Design review of a minibinder against a Helitron helicase-like domain-containing protein

The starting design was a helical minibinder of 63 residues, modelled with its second and third helices lying against a Helitron helicase-like domain-containing protein from Oomycota. All structures and changes in binding described here were computed, and none was measured in the lab.

Target sequence, possibly one domain of the protein: MERMLDAFKTNITPAQAMKLFTAPKDAKRSWPYHYMYLVAISEATGSSADYLVLNNIVLYASPQLRTVLMAKVDQSRTDYLQHAEELAHFAQSAREQLPAQGDAELP

Starting binder sequence: SSELEKLIKELEEAGERGSVREVFKAQRKLMEYAEENDVSDEIVEEILEKANSILFEIKRKQQ

Backbone model:
Amino acid sequence: MERMLDAFKTNITPAQAMKLFTAPKDAKRSWPYHYMYLVAISEATGSSADYLVLNNIVLYASPQLRTVLMAKVDQSRTDYLQHAEELAHFAQSAREQLPAQGDAELP
Amino acid sequence: SSELEKLIKELEEAGERGSVREVFKAQRKLMEYAEENDVSDEIVEEILEKANSILFEIKRKQQ
């Protein structure tokens, strides 16, 4: 059973928000879905956490794509959500080009 | 190592200045160093947690 954050709830604690922003993407979910999930978390905290969305997309969502995504970050941009959305779509395209996203999961 | 400690200090100093851009720059250096030097996953996780905590604290100060 999936839990969806209720967009009109504003009671997420700082500790809860920090944990959600440091969580990896669910391997079964698309990158655009993950982006929208992070936006919902950001909205539920009662104030925009735009750069935390970008940070998750680049560094936490997929260790496998981290280096490629870091290379595409434009550090002069402050439109963090738009930048994160663009990177999520890029990551989705890069995922589809990899032979069977082969989860490098260790037994 | 001394280079890793130096980069962590840069991250902490960027956080003290309250600059998201400087934190991103320092974080990037740390992650590139970690990849190039095969830094353990445990240490990488600690670095990411510290950087995220710093970014979160900058947000709190702006409220």

Residues belong to the binder unless marked as the target's. On helix 2, Phe24 rested against target Tyr51, Leu54, Asn55 and Tyr80, Gln27 hydrogen-bonded to target Asn55, and Met31 met target Arg66 and Met70. On helix 3, Leu48 and Asn52 lay by target Tyr60, Phe56 covered a nonpolar patch around target Met18, and Lys59 reached the loop carrying target Ser47 and Ser48.

The first design changed Val20 to Thr, which lowered predicted affinity. Valine, on helix 2, had leaned on target Tyr51, and the variant could not be placed reliably. Threonine has nearly the same shape but trades a methyl for a hydroxyl, suggesting that a nonpolar surface mattered beside that ring.

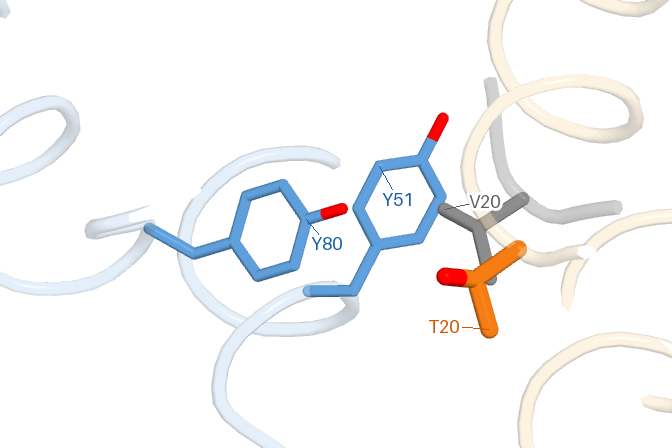
Val20 to Thr near target Tyr51 and Tyr80, with the old side chain in gray, the new one in orange and target residues in blue. Here and below, any dashes link polar atoms that lie close in one sampled model; only those that persist from model to model count as bonds in the text.

The next edit was Leu55 to Tyr, and the modelled hold on the target was looser. Leucine, on helix 3, had sat against target Tyr51 and Asn55, its backbone hydrogen-bonded to the former. No dependable binding arrangement emerged with tyrosine, whose larger ring may have crowded the site.

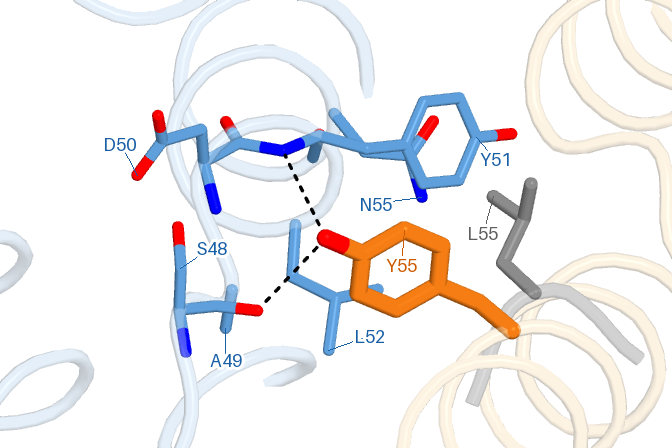
Leu55 to Tyr near target Tyr51, Leu52 and Asn55.

With Ser53 to Ile, the target was expected to be held about equally tightly. Serine, on helix 3, had only grazed target Met18, whereas isoleucine settled against it. The added nonpolar contact brought no evident gain, and the edit was not kept.

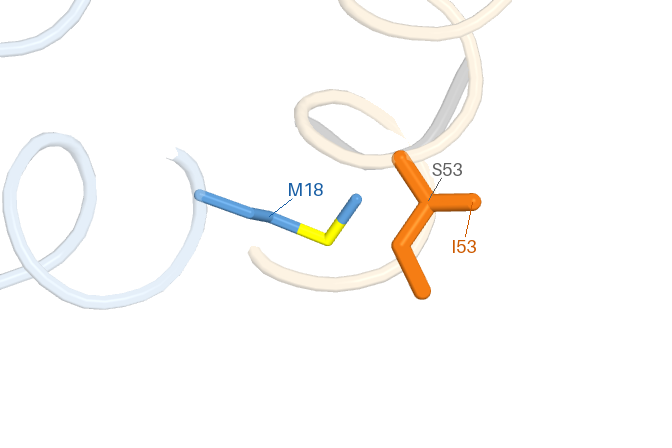
Ser53 to Ile beside target Met18.

In silico, Gln27 to Lys lowered affinity. Glutamine had hydrogen-bonded to target Asn55 and touched target Leu59, while the variant's placement was uncertain. An amide can both donate and accept hydrogen bonds, so a charged group that only donates was probably a poor substitute.

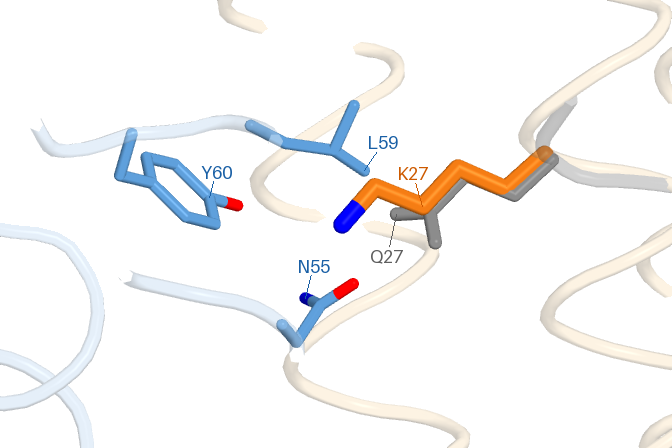
Gln27 to Lys, overlaid on the earlier design's pose, with target Asn55, Leu59 and Tyr60.

Changing Glu49 to Lys reduced predicted affinity. This helix 3 residue had bonded to target Tyr60 through its backbone, which lysine could also do, so the contacts did not explain why the variant lacked a clear pose. The starting design remained the best design so far.

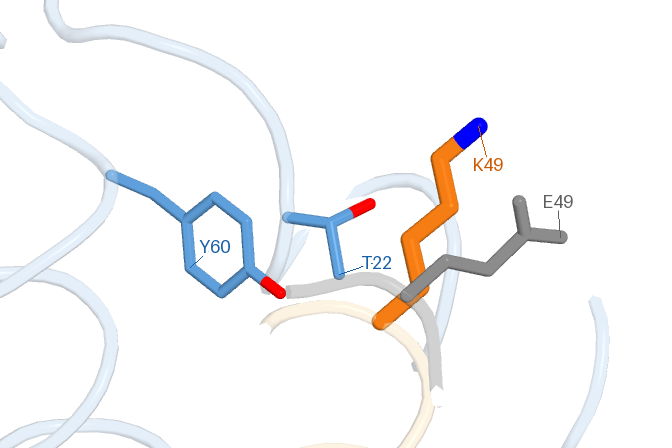
Glu49 to Lys near target Thr22 and Tyr60.

The next design combined Arg21 to Pro with Lys59 to His, and the computed hold was far tighter. Arg21, on helix 2, had hydrogen-bonded to the backbone of target Gln75, whereas proline only brushed target Gln75 and Tyr80. His59 preserved lysine's hydrogen bonds, one to the backbone of target Ser48 and one from its own backbone to target Tyr51. It stayed against that tyrosine, but its other packing shifted from target Ser47 and Ser48 to target Ala49 and Leu52.

Elsewhere, Glu45 gained a salt bridge with target Arg66, Leu48 reached the same arginine, and Gln62 hydrogen-bonded to target Tyr51, while Leu55 lost its backbone bond. The compact histidine ring may have suited its nonpolar neighbours, and proline may have stiffened the start of helix 2, but neither edit was tried alone. Both were carried forward in the best design so far.

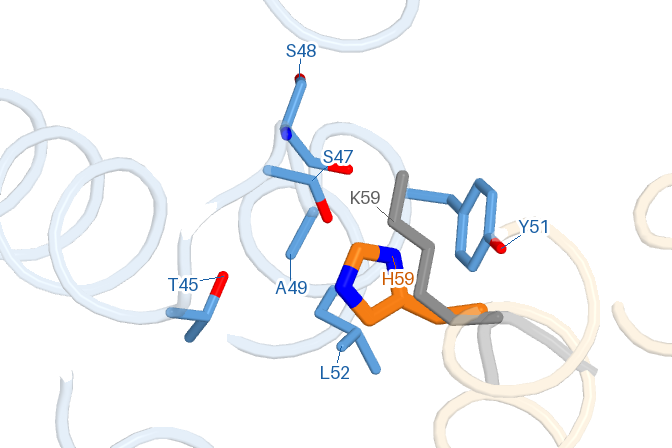
Lys59 to His among target Ser47, Ser48, Ala49, Tyr51 and Leu52.

With Phe24 to Tyr, the target was predicted to be held far more weakly. The phenyl ring had fitted among target Tyr51, Leu54, Asn55 and Tyr80, and the variant found no convincing fit. Tyrosine adds only a hydroxyl, which presumably lacked either room or a bonding partner.

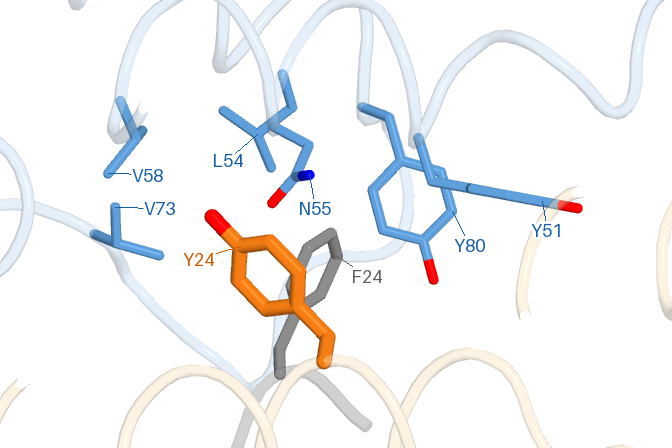
Phe24 to Tyr among target Tyr51, Leu54, Asn55, Val58, Val73 and Tyr80.

In the calculations, Leu48 to Tyr lowered affinity. Tyrosine retained leucine's contacts with target Leu59 and Arg66 and its backbone bond to target Tyr60. It also packed against that tyrosine and hydrogen-bonded to the arginine, so the contacts did not account for the decline.

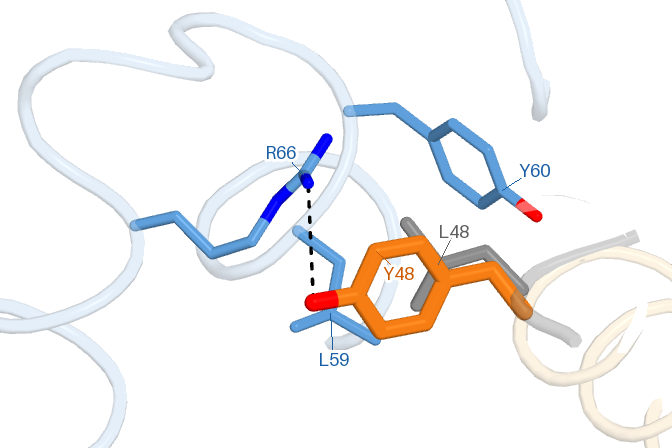
Leu48 to Tyr beside target Leu59, Tyr60 and Arg66.

Together, Phe24 to Asn and Phe56 to Leu cut predicted affinity sharply. Phe56 had spanned target Pro14, Ala17, Met18 and Leu52, and with both rings gone the binder had no reliable position. Smaller side chains probably left the two patches poorly covered, although the loss could not be divided between the edits.

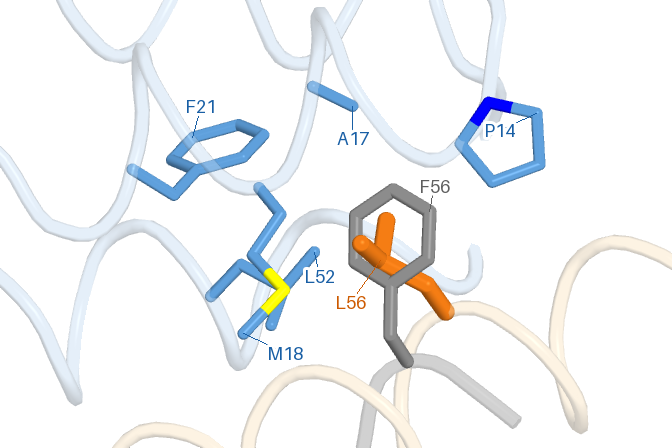
Phe56 to Leu near target Pro14, Ala17, Met18, Phe21 and Leu52.

The next edit was Phe24 to Met, and the modelled hold was neither appreciably tighter nor looser. Of the ring's packing partners, methionine kept only target Leu54. A flexible nonpolar chain apparently sufficed, suggesting that hydrophobic character mattered more here than aromaticity. Phenylalanine was retained.

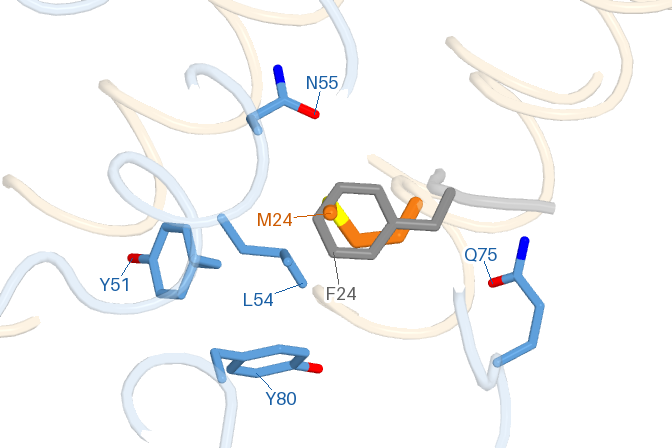
Phe24 to Met among target Tyr51, Leu54, Asn55 and Tyr80.

With Pro21 to Phe and Phe56 to Tyr, the target was expected to be held much more weakly. Proline had made only glancing contact, Phe56 had occupied its nonpolar patch, and the variant could not be positioned with confidence. Either bulk at position 21 or a buried hydroxyl at position 56 could have been responsible.

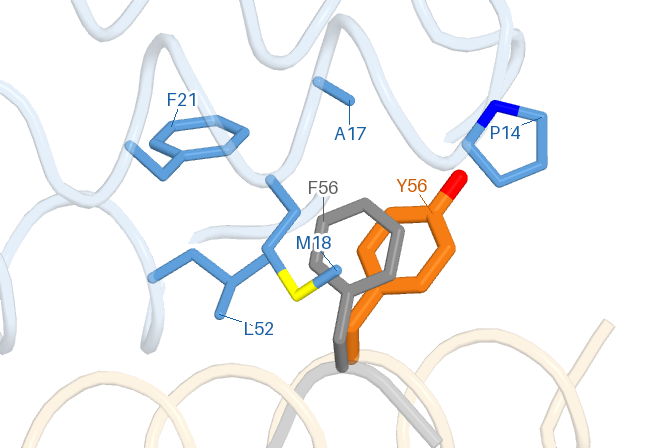
Phe56 to Tyr near target Pro14, Ala17, Met18, Phe21 and Leu52.

In silico, Phe24 to Glu with Glu35 to Leu lowered affinity greatly. No trustworthy pose resulted. By this stage Glu35, on helix 2, only skimmed target Thr67, so a charge in the largely nonpolar site of Phe24 seemed the likelier cause, though neither edit was isolated.

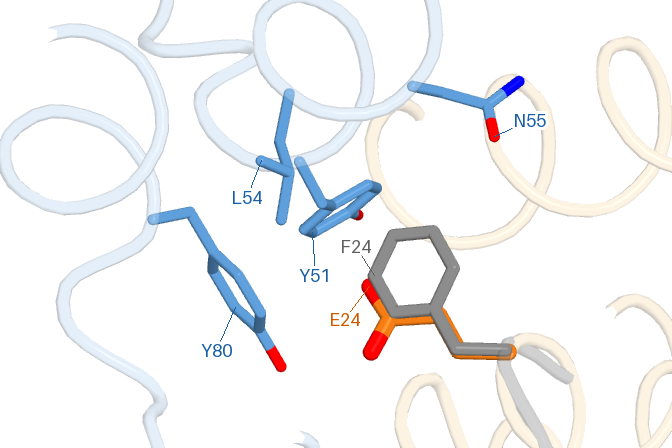
Phe24 to Glu, overlaid on the earlier design's pose, with target Tyr51, Leu54, Asn55 and Tyr80.

Changing Gln63 to Leu left predicted affinity about the same. The terminal glutamine's hydrogen bond to target Ser47 gave way to faint contact with target Thr45, Gly46 and Ser47. A bond at a loose chain end was probably worth little, and the edit was not kept.

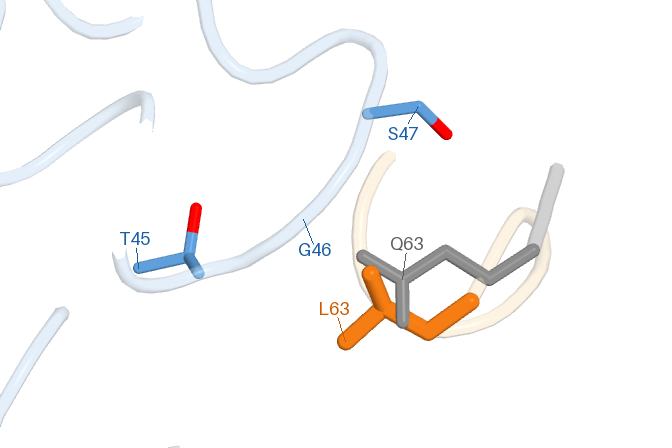
Gln63 to Leu beside target Thr45, Gly46 and Ser47.

The next design paired Gln27 to Phe with Glu49 to Thr, and the computed hold was far looser. Its binding arrangement was unresolved. Phenylalanine could not supply glutamine's hydrogen bond to target Asn55, which offered a plausible explanation. Glu49 by now scarcely reached target Tyr60, but its replacement may also have contributed.

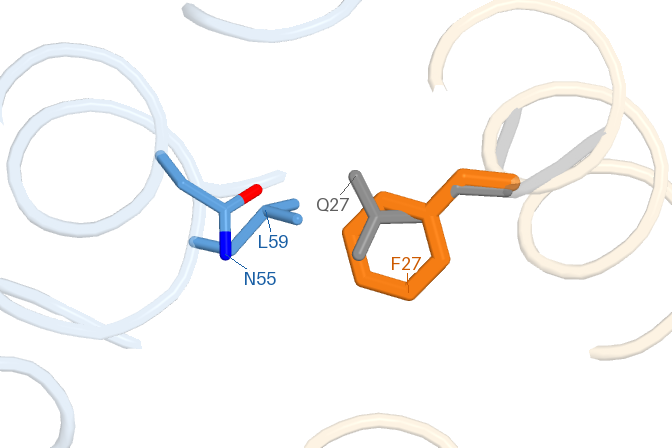
Gln27 to Phe, overlaid on the earlier design's pose, with target Asn55 and Leu59.

With Ser53 to Arg and Phe56 to Glu, the target was predicted to be held far more weakly. Both original residues had faced target Met18, serine only marginally, and the variant had no well-defined placement. The edits put charges next to a nonpolar patch and removed the ring covering it, probably a costly combination.

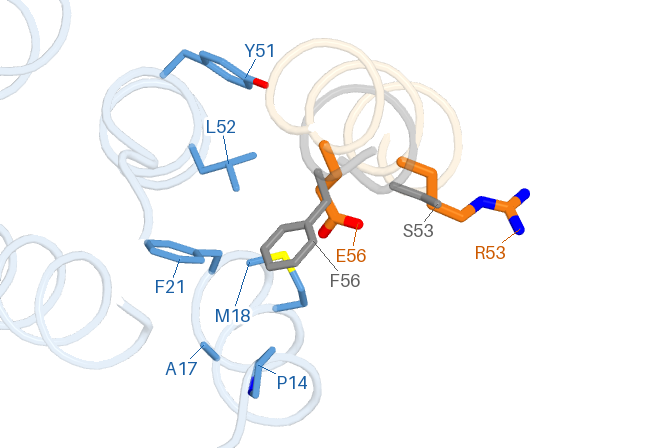
Phe56 to Glu and Ser53 to Arg near target Pro14, Ala17, Met18, Phe21 and Leu52.

As modelled, Met31 to Phe with Glu35 to Tyr lowered affinity. In the best design so far, Met31 lay against target Met70, and phenylalanine extended this to target Leu59 and Arg66. Tyr35 pressed on target Thr67, which glutamate had hardly reached. The broader contact left the poorer result unexplained.

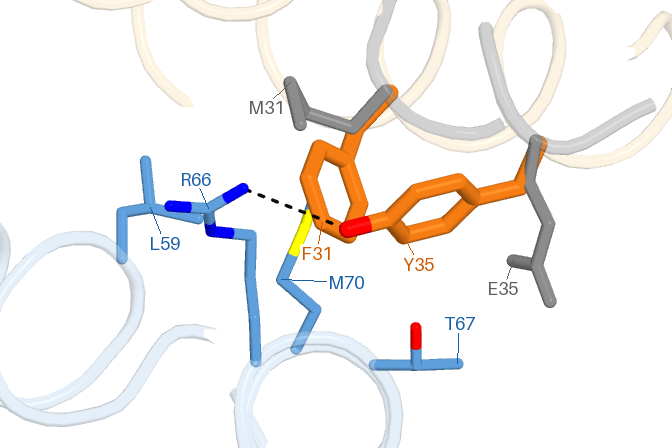
Met31 to Phe and Glu35 to Tyr with target Leu59, Arg66, Thr67 and Met70.

Changing Glu45 to Tyr reduced predicted affinity. The salt bridge from helix 3 to target Arg66 disappeared, tyrosine found no lasting partner, and Arg28 lost its contact with target Met70. This suggested that the charge pair had helped seat the binder.

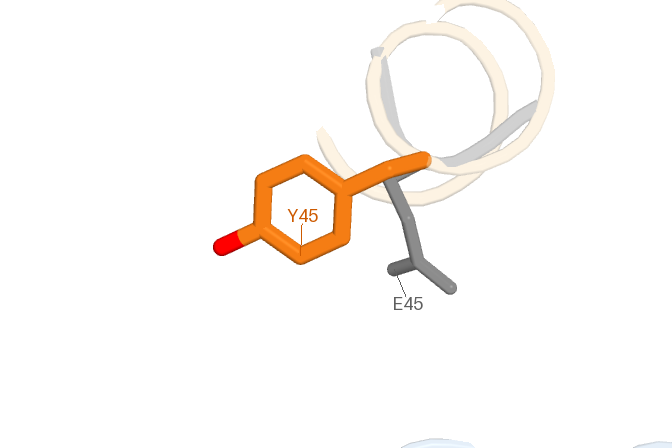
Glu45 to Tyr, with the old binder overlaid on the new pose and no target residue near enough to draw.

The next edits were Phe24 to Met and Asn52 to Leu, and the modelled hold was much looser. Asn52 had nestled against target Thr22 and Tyr60, and the variant could not be placed reliably. Since Met24 alone had been tolerated, the result pointed to the edit at position 52, at least in this pairing. An amide may have suited those hydroxyl-bearing neighbours better than a branched hydrocarbon.

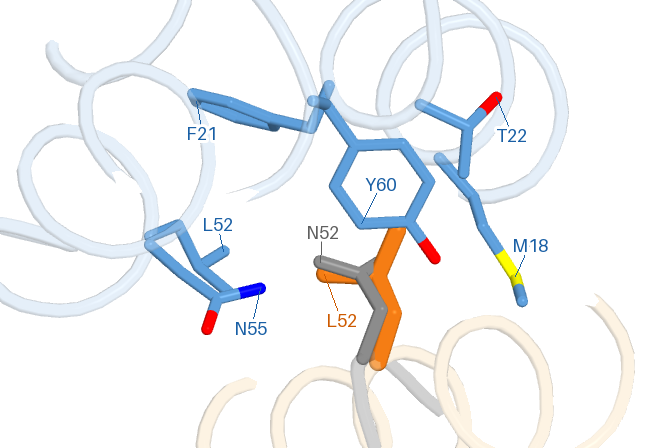
Asn52 to Leu near target Phe21, Thr22, Asn55 and Tyr60.

With Arg28 to Lys, the target was predicted to be held far more tightly. Arginine, on helix 2, had lain against target Met70 and Gln75. Lysine ran along target Met70 and Ala71 and hydrogen-bonded to the backbone of target Val73. Lys25 picked up target Gln75, while Phe24 lost contact with target Tyr80 and Phe56 with target Pro14. Since the charge was unchanged, the gain probably came from fit, with lysine's smaller tip able to reach the loop backbone. The edit was kept.

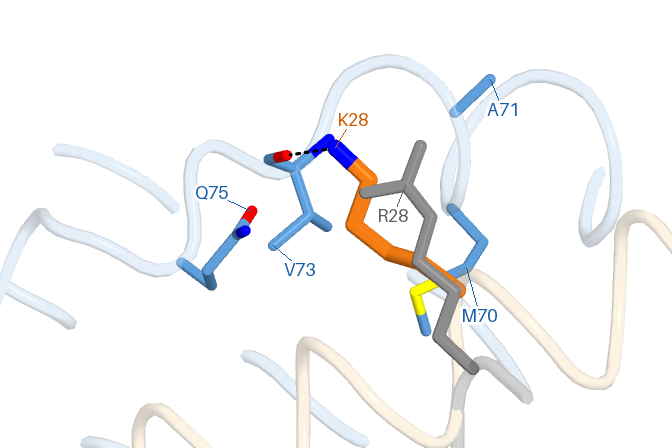
Arg28 to Lys with target Met70, Ala71, Val73 and Gln75.

That design was the best overall, carrying Arg21 to Pro, Arg28 to Lys and Lys59 to His. Its interface was modelled with confidence, and its predicted binding was far better than that of the starting design.

Final binder sequence: SSELEKLIKELEEAGERGSVPEVFKAQKKLMEYAEENDVSDEIVEEILEKANSILFEIHRKQQ

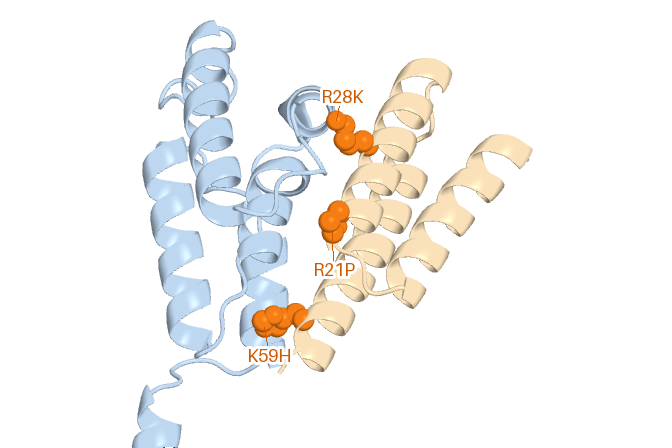
The whole final complex, with the target in pale blue, the binder in pale orange and side chains that differ from the start as orange spheres.

For this target, the predictions favored nonpolar anchors at binder positions 24 and 56. Position 24, facing target Leu54, accepted phenylalanine or methionine but not tyrosine. Position 56 did best as phenylalanine against target Ala17, Met18, Phe21 and Leu52, although its replacements were tried only alongside other edits. Around target Tyr51, the preferred residues were Val20, Leu55 and His59, the last introduced together with Pro21. The favored polar residues were Gln27 for target Asn55, Lys28 for the backbone of target Val73, Glu45 for target Arg66, and Asn52 beside target Thr22 and Tyr60. Positions 53 and 63 tolerated a nonpolar replacement without benefit. The predictions disfavored designs with hydroxyls, amides or charges at the anchors, a charge reversal at position 49, or new aromatic rings along the interface, even where those rings added contacts.